The target is a bacterial RND efflux pump membrane fusion protein barrel-sandwich domain-containing protein.

Target sequence: MRKKQMLQLLTMLTATAAVCGGLFLRHQPMEVAAVRVEKGNICRTVGVAGTVCYTQETPVTAMVSGMVDALYVIEGERVTQGQALARISGGTAQEQAVLALMTHLDDDGRSALMQTLAEGSVLRAPVSGIVQRVATAAYAPVQAGSIPMTIAVGAPEIVCLCVPADAEDVRVGQLVDISTNGKHCGYATVASIKPMIAENSSAYRLILTPQDGLTLIPGIEVEAQITAEYHAQVATLPLSAITPDETVWWIADGICTEIPAQIVQTDENSAWVSLPEGISVVNGEFDRCQQGIRVRIAEGTL

Starting minibinder sequence: SKEKKIETLEQILILITTLGEENLKEVIRIHEEQFPSKKDFEALMTNVDWRNERNKKYAEIILKEIEKVKAQ

A model of the two together, with the target as the first chain:
Amino acid sequence: MRKKQMLQLLTMLTATAAVCGGLFLRHQPMEVAAVRVEKGNICRTVGVAGTVCYTQETPVTAMVSGMVDALYVIEGERVTQGQALARISGGTAQEQAVLALMTHLDDDGRSALMQTLAEGSVLRAPVSGIVQRVATAAYAPVQAGSIPMTIAVGAPEIVCLCVPADAEDVRVGQLVDISTNGKHCGYATVASIKPMIAENSSAYRLILTPQDGLTLIPGIEVEAQITAEYHAQVATLPLSAITPDETVWWIADGICTEIPAQIVQTDENSAWVSLPEGISVVNGEFDRCQQGIRVRIAEGTL
Amino acid sequence: SKEKKIETLEQILILITTLGEENLKEVIRIHEEQFPSKKDFEALMTNVDWRNERNKKYAEIILKEIEKVKAQ
């Protein structure tokens, strides 16, 4: 065999091995983390602070004019229907007529008159409840038709103040998760949404009605998470599977392909997507992804 | 005199039974405008009923005294 022919054969074998080695390295799949499009829930909430207080009250209307000469109750005191709240005396034309009558009666008549006058001089609770507001004081004047006191009735509710941006998504009937110090206490429902009538005010007043089993102490502060939007059993992906360009890297037959994510809505951690349930997409580290590149799903990521 | 005493008692009776009726109507009207619920109206009418019972007691006292004076 000639030396030149042997050298040419060795060069061809070496070049063939280099080409085959290069083709082998180009076909190795890149290992990626993956996630599957699965049914999940998208839940958007609005967080507001609230205070527990009574929101329903009944006025105690004065039926006579006069001066408060005794005050028998304080704010926060429980009262029963008919219970004496204050004594109102002096100053009325009817009272003057009654006192003039005194001079025309015998002892039995005067005794009956004094008892009737004492009974009529008392402001009484028209309903049972808790004294919420005392707008009068000892020796204060009271006019007939005025409201010297109010009585709280019913169970305590939650009053929240929020800015218009937060109130924009709040509707009557929405479910509210109630917590104190980060600990769940129970649920409430949005009962009322009203703008505050105040100069230069841009706030909304919310009233939340506690659901069964939630018992609240008046005066405490609570944290309210109001469910603004809730969509169950929709196709979801974690936000980490969505590129900054709103695309996903779809994995089929070991090949990755960039397609639009078709995002309908997001919450804090997830996106509702208009993609078929069950498809696999790359989850994070998109810098290495290229159209049509071969990939292998890392073990334990699905 | 006996006749003057009866006349005075009758004048006091009229005064006590008619005084404040226009004010009561106005109190009810204002209250219904501010507190239109059925519950608040029932609470108001509880006070009105107590007022009316008191005025009946005053009238009974006066009428008994008039009869005593007539019988002397």
């Amino acid at each position: 065999m000639r030396k030149k022919q042997m050298l040419q054969l060795l060069t061809m074998l070496t070049a063939t091995a280099a080409v085959c080695g290069g083709l082998f390295l180009r076909h190795q799949p890149m290992e990626v983390a993956a996630v599957r499009v699965e049914k999940g829930n998208i839940c958007r909430t609005v967080g507001v602070a609230g205070t527990v207080c009574y929101t329903q009250e009944t006025p105690v209307t004065a039926m006579v004019s006069g001066m408060v000469d005794a005050l028998y109750v304080i704010e926060g005191e429980r009262v029963t229907q008919g219970q004496a709240l204050a004594r109102i005396s002096g100053g009325t034309a009817q009272e003057q007529a009654v006192l003039a009558l005194m001079t025309h009666l015998d002892d039995d008549g005067r005794s009956a008159l004094m008892q009737t006058l004492a009974e009529g001089s008392v402001l009484r609770a028209p309903v049972s409840g808790i004294v919420q507001r005392v707008a009068t004081a000892a020796y204060a004047p009271v006019q007939a038709g005025s409201i010297p006191m109010t009585i709280a009735v019913g169970a305590p509710e939650i009053v929240c103040l929020c800015v218009p941006a937060d109130a924009e998504d709040v509707r009557v009937g929405q479910l509210v998760d109630i917590s104190t110090n980060g600990k769940h206490c129970g649920y409430a429902t949005v009962a009322s949404i009203k703008p505050m009538i105040a100069e230069n005010s841009s706030a909304y007043r919310l009233i939340l009605t506690p659901q069964d089993g939630l018992t609240l102490i008046p005066g405490i502060e609570v944290e309210a998470q109001i469910t603004a939007e809730y969509h169950a059993q929709v196709a979801t992906l974690p936000l980490s599977a969505i590129t900054p360009d709103e695309t996903v890297w779809w994995i089929a037959d070991g090949i990755c392909t960039e397609i639009p994510a078709q995002i309908v809505q997001t919450d804090e951690n997830s996106a509702w997507v208009s993609l078929p349930e069950g498809i696999s997409v790359v989850n994070g580290e998109f810098d290495r992804c290229q159209q049509g590149i071969r990939v292998r799903i890392a073990e334990g990521t699905l | 005199s006996k006749e003057k005493k009866i006349e005075t008692l009758e004048q006091i009776l009229i005064l006590i039974t008619t005084l404040g009726e226009e004010n009561l109507k106005e109190v009810i009207r204002i209250h219904e405008e501010q507190f239109p619920s059925k519950k608040d109206f029932e609470a108001l009418m509880t006070n009105v009923d107590w007022r009316n019972e008191r005025n009946k007691k005053y009238a009974e006292i006066i009428l008994k005294e008039i009869e005593k004076v007539k019988a002397q």

Every structure and outcome described here is a computational prediction, and none is a laboratory measurement.

## Design 1: D40I

Asp40, in the binder's second helix, forms a hydrogen bond with the target's Thr58. With isoleucine in its place, the design ranks far lower than the starting sequence, and the mutation is dropped. The variant cannot be placed reliably on the target, so its contacts are unknown. Losing a polar partner for Thr58 may contribute.

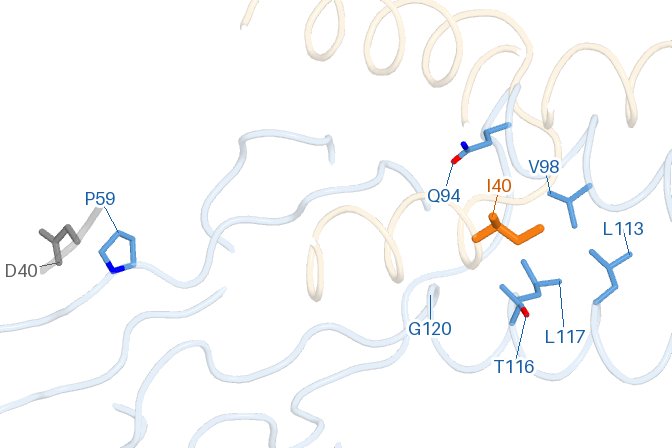
D40I overlaid on the earlier pose, with the old side chain in gray, the new one in orange and target residues, including Pro59, Gln94 and Thr116, in blue. Dashes in these pictures mark polar contacts in a single prediction; the text counts only contacts that most of the models share.

## Design 2: I61L

Leucine replaces Ile61, a second-helix residue that rests against the target's Leu105, Ala112 and Leu113. The ranking is essentially unchanged, so the starting sequence stands. Leu61 keeps Ala112 and Leu113 but gives up Leu105, suggesting that a hydrophobic side chain of equal size serves about as well despite different branching.

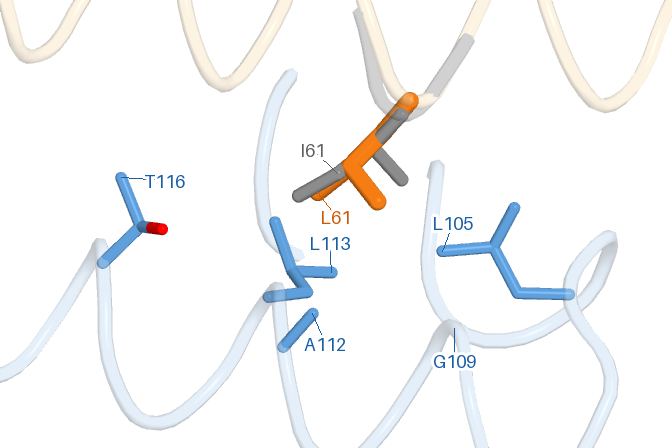
I61L beside the target's Leu105, Ala112 and Leu113.

## Design 3: L24A

Leu24, in the binder's first helix, only grazes the target's Met63. Shortened to alanine, it gives a design that outperforms the start in silico and becomes the best design so far. Ala24 has no persistent contact of its own, but the binder's Val48 and Arg51 now meet Met63, and its Ile30 reaches the target's Gly145. Removing bulk may let neighboring parts of the binder settle closer.

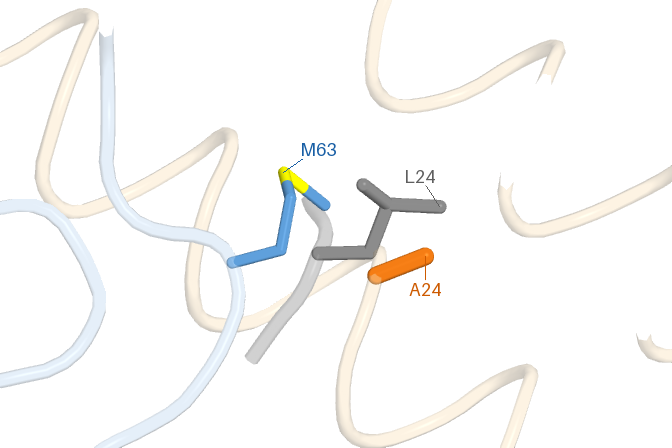
L24A shown with the target's Met63.

## Design 4: L15W

With L24A carried forward, tryptophan replaces first-helix Leu15, which lies against the target's Ala97. This design underperforms in silico by a wide margin. Trp15 still touches Ala97, and the binder's Lys5 gains a hydrogen bond to the backbone of target His104. However, binder Ile16 loses its backbone hydrogen bond to Gln94 and its packing against Val98, while binder Arg54 leaves Thr116. The large indole probably disturbs how the helices fit together.

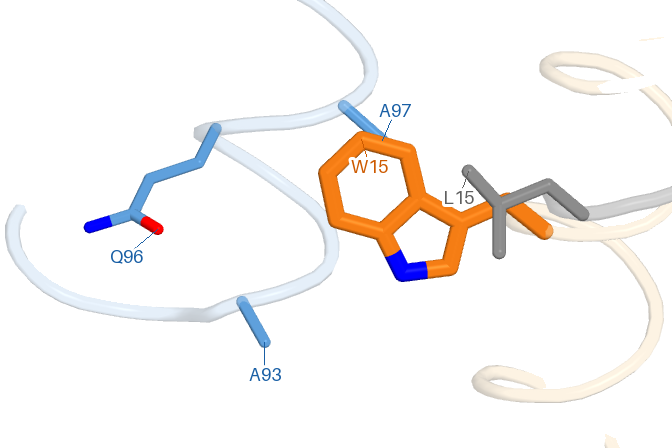
L15W near the target's Ala93, Gln96 and Ala97.

## Design 5: I61V

Valine takes one carbon from the binder's Ile61, which contacts Leu105, Ala112 and Leu113 on the target. The result ranks far lower than the best design so far. Val61 merely brushes Leu105, Gly109 and Ala112, and the binder's Arg54 loses contact with Thr116. Since leucine is tolerated, this position seems to need enough hydrophobic reach to span the gap.

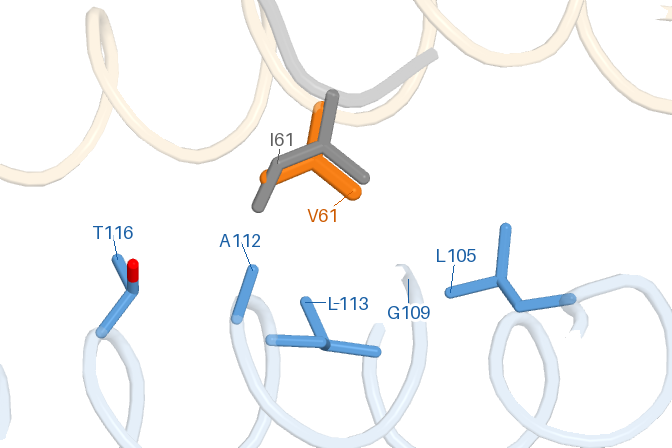
I61V with the target's Leu105, Gly109, Ala112 and Leu113.

## Design 6: R54F

Second-helix Arg54 lies against the target's Thr116 and Gly120 and donates a hydrogen bond to the Gly120 backbone. Mutating it to phenylalanine sends the design far lower in the ranking. No dependable arrangement of the complex emerges, so any explanation is tentative, but a broad, rigid ring may fit poorly so close to the target's backbone.

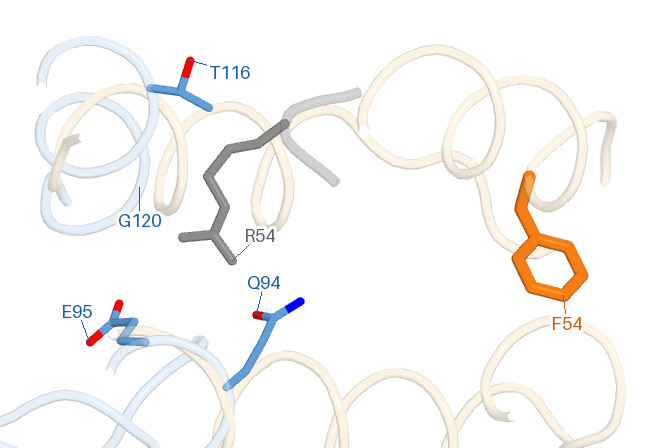
R54F overlaid on the earlier pose, with the target's Gln94, Glu95, Thr116 and Gly120.

## Design 7: D40S

In the best design so far, the binder's Asp40 sits against the target's Pro59. A serine here, smaller but still polar, underperforms severely in silico and leaves the binder's placement uncertain. With isoleucine also disfavored, aspartate's charge or particular shape may matter more than polarity alone, although the contacts do not show which.

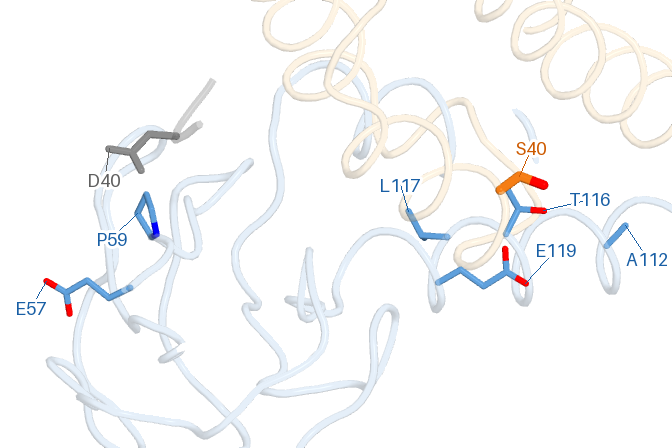
D40S overlaid on the earlier pose, with target residues including Glu57, Pro59 and Thr116.

## Design 8: I30W

Tryptophan replaces Ile30, the first-helix residue touching Gly145 in a target loop. The design ranks lower, and isoleucine stays. Trp30 preserves the Gly145 contact, but the binder's Arg54 parts from the target's Thr116. The added bulk finds no new partner and may shift the binder as a whole.

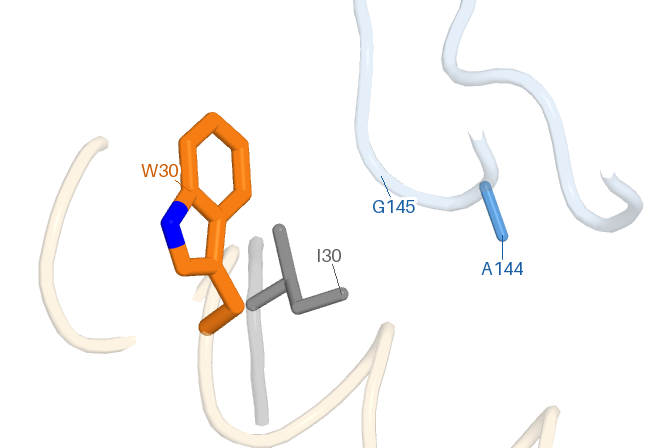
I30W next to the target's Ala144 and Gly145.

## Design 9: L15H

The binder's Leu15, in contact with the target's Ala97, now becomes histidine. This variant ranks about level with the best design so far and is not adopted. His15 only skims Ala97. Binder Arg54 gains contact with Glu119 but loses its hydrogen bond to Gly120, and binder Arg51 leaves Met63. Taken with L15W, this suggests that position 15 tolerates looser packing more readily than excess bulk.

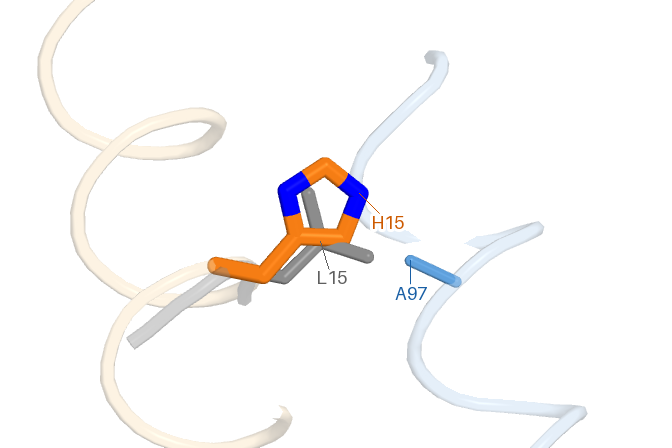
L15H opposite the target's Ala97.

## Design 10: E65R

Second-helix Glu65 leans on the target's Leu105 and lies near Asp106, which shares its negative charge. Arginine reverses the binder's charge at this spot. The design ranks far lower, and no trustworthy model of the complex results. Local electrostatics would seem to favor the mutation, so the contacts do not explain the outcome. One possibility is that arginine interferes with the binder's Lys68, which pairs with Asp106 in the starting design.

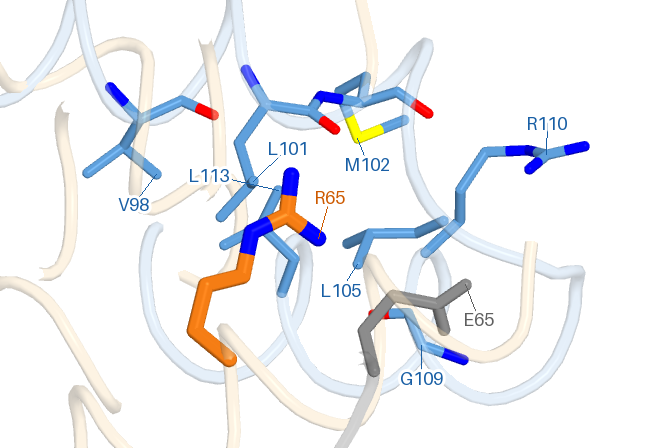
E65R overlaid on the earlier pose, with target residues including Leu101, Leu105 and Arg110.

## Design 11: I12F

Phenylalanine replaces first-helix Ile12, whose partner on the target is Leu101. The variant ranks higher and takes over as the best design so far, carrying L24A+I12F. Phe12 spreads across the target's Ala100, Leu101 and His104. This broader coverage apparently outweighs the loss of the hydrogen bond from binder Arg54 to Gly120 and of the contact from binder Ile61 to Leu105.

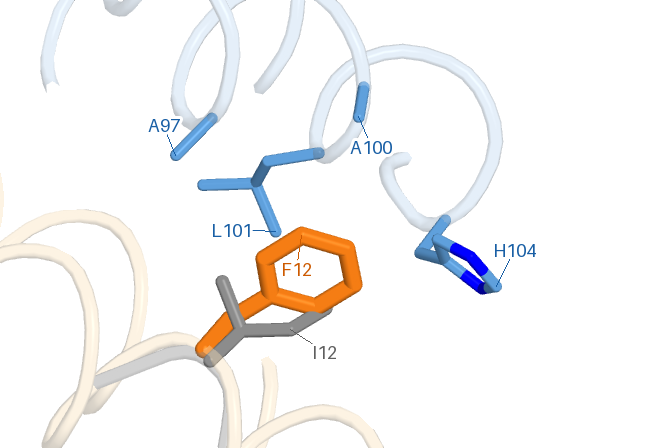
I12F with the target's Ala97, Ala100, Leu101 and His104.

## Design 12: R54I

The binder's Arg54 still touches the target's Thr116 and Gly120, now without a hydrogen bond. Changing it to isoleucine yields a design that outperforms its parent in silico, so L24A+I12F+R54I goes forward. Ile54 fits against Thr116, Glu119 and Gly120. Farther away, binder His31 gains a hydrogen bond to the Gly145 backbone and contact with Ile147, and binder Asn47 bonds to the Thr61 backbone, although binder Ile30 leaves Gly145.

A compact aliphatic group may seat the helix better than a long arginine or an aromatic ring. The comparison with R54F is imperfect, however, because that design lacks Phe12.

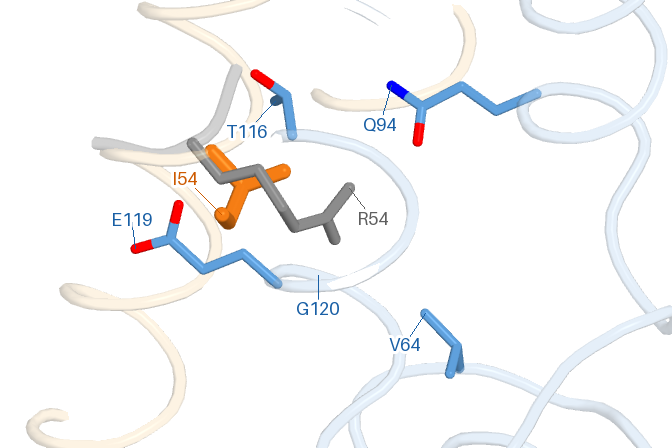
R54I among target residues including Thr116, Glu119 and Gly120.

## Design 13: K39E

Lys39, in the second helix, makes only glancing contact with the target's Gln56, Glu57 and Thr58. Reversing its charge with glutamate leaves the ranking about where it is, and lysine is retained. Glu39 has no lasting contact with the target, consistent with a peripheral position whose charge matters little.

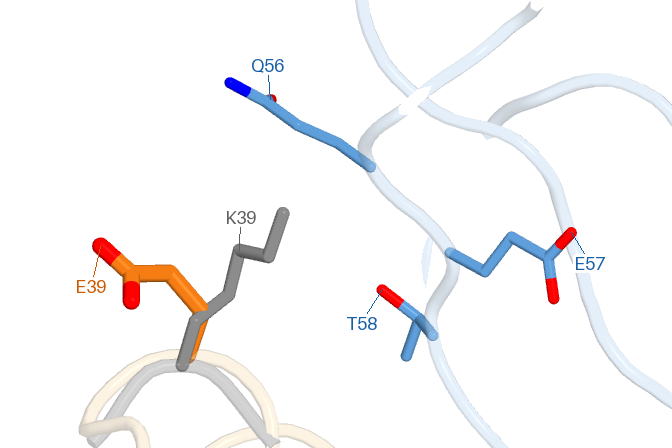
K39E near the target's Gln56, Glu57 and Thr58.

## Design 14: N55Q

Second-helix Asn55 forms a hydrogen bond with the target's Gln94, and glutamine offers the same amide on a side chain one carbon longer. The design underperforms heavily in silico. Its position on the target is too uncertain to assign contacts, but the extra length plausibly carries the amide out of the geometry needed to pair with Gln94.

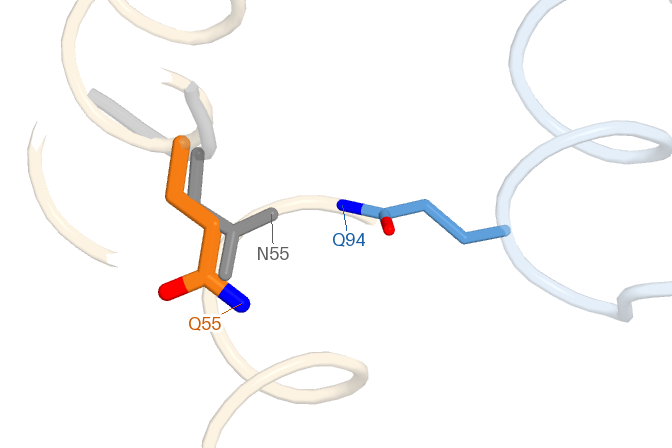
N55Q overlaid on the earlier pose, with the target's Gln94.

## Design 15: Y58F

Phenylalanine removes the hydroxyl from second-helix Tyr58, which nestles among the target's Gln94, Val98, Leu113, Thr116 and Leu117. The variant is on a par with the best design so far, so tyrosine remains. Phe58 keeps all these partners, although binder Ile54 loses Thr116. The ring therefore seems to do most of the work.

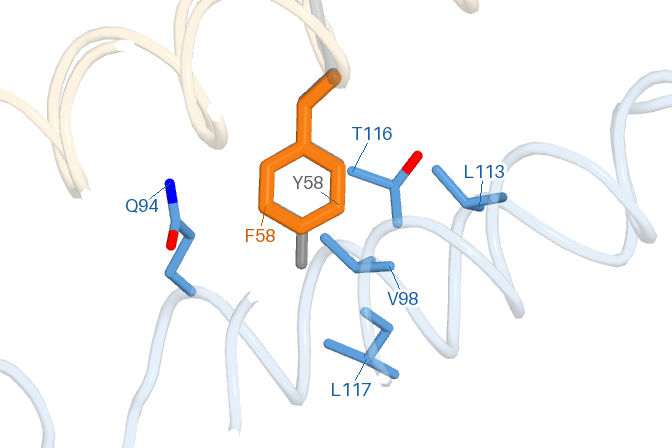
Y58F with the target's Gln94, Val98, Leu113, Thr116 and Leu117.

## What the predictions favor

The best design overall is design 12, L24A+I12F+R54I, which ranks far higher than the start and has a confidently predicted interface.

Final sequence: SKEKKIETLEQFLILITTLGEENAKEVIRIHEEQFPSKKDFEALMTNVDWRNEINKKYAEIILKEIEKVKAQ

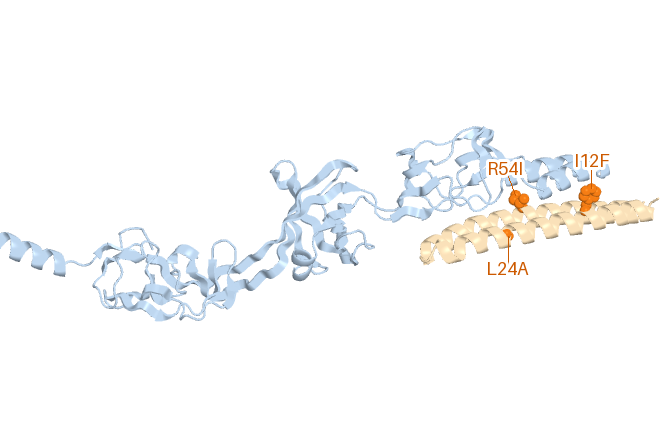
The final complex, with the target in pale blue, the binder in pale orange and the side chains that differ from the start as orange spheres.

Against this target's helices, the predictions favor hydrophobic side chains of closely matched size. On the binder, that means an aromatic ring at position 12 to cover Ala100, Leu101 and His104, and another at 58, with or without a hydroxyl, facing Val98 and Leu113. Position 54 favors a compact aliphatic group beside Gly120, at least alongside Phe12, while 61 calls for the reach of isoleucine or leucine. A small residue at 24 appears to help the binder close around the target's Met63.

Among the binder's polar residues, the predictions favor keeping Asp40 near Pro59, Asn55 paired with Gln94, and Glu65 against Leu105. Its His31, Asn47 and Trp50 also engage the target's loops, and its Lys57 and Lys68 form modelled salt bridges with Glu119 and Asp106, though no mutation tests these positions. The changes to avoid are tryptophan at 15 or 30, phenylalanine at 54, shortening at 61, lengthening at 55, isoleucine or serine at 40, and arginine at 65.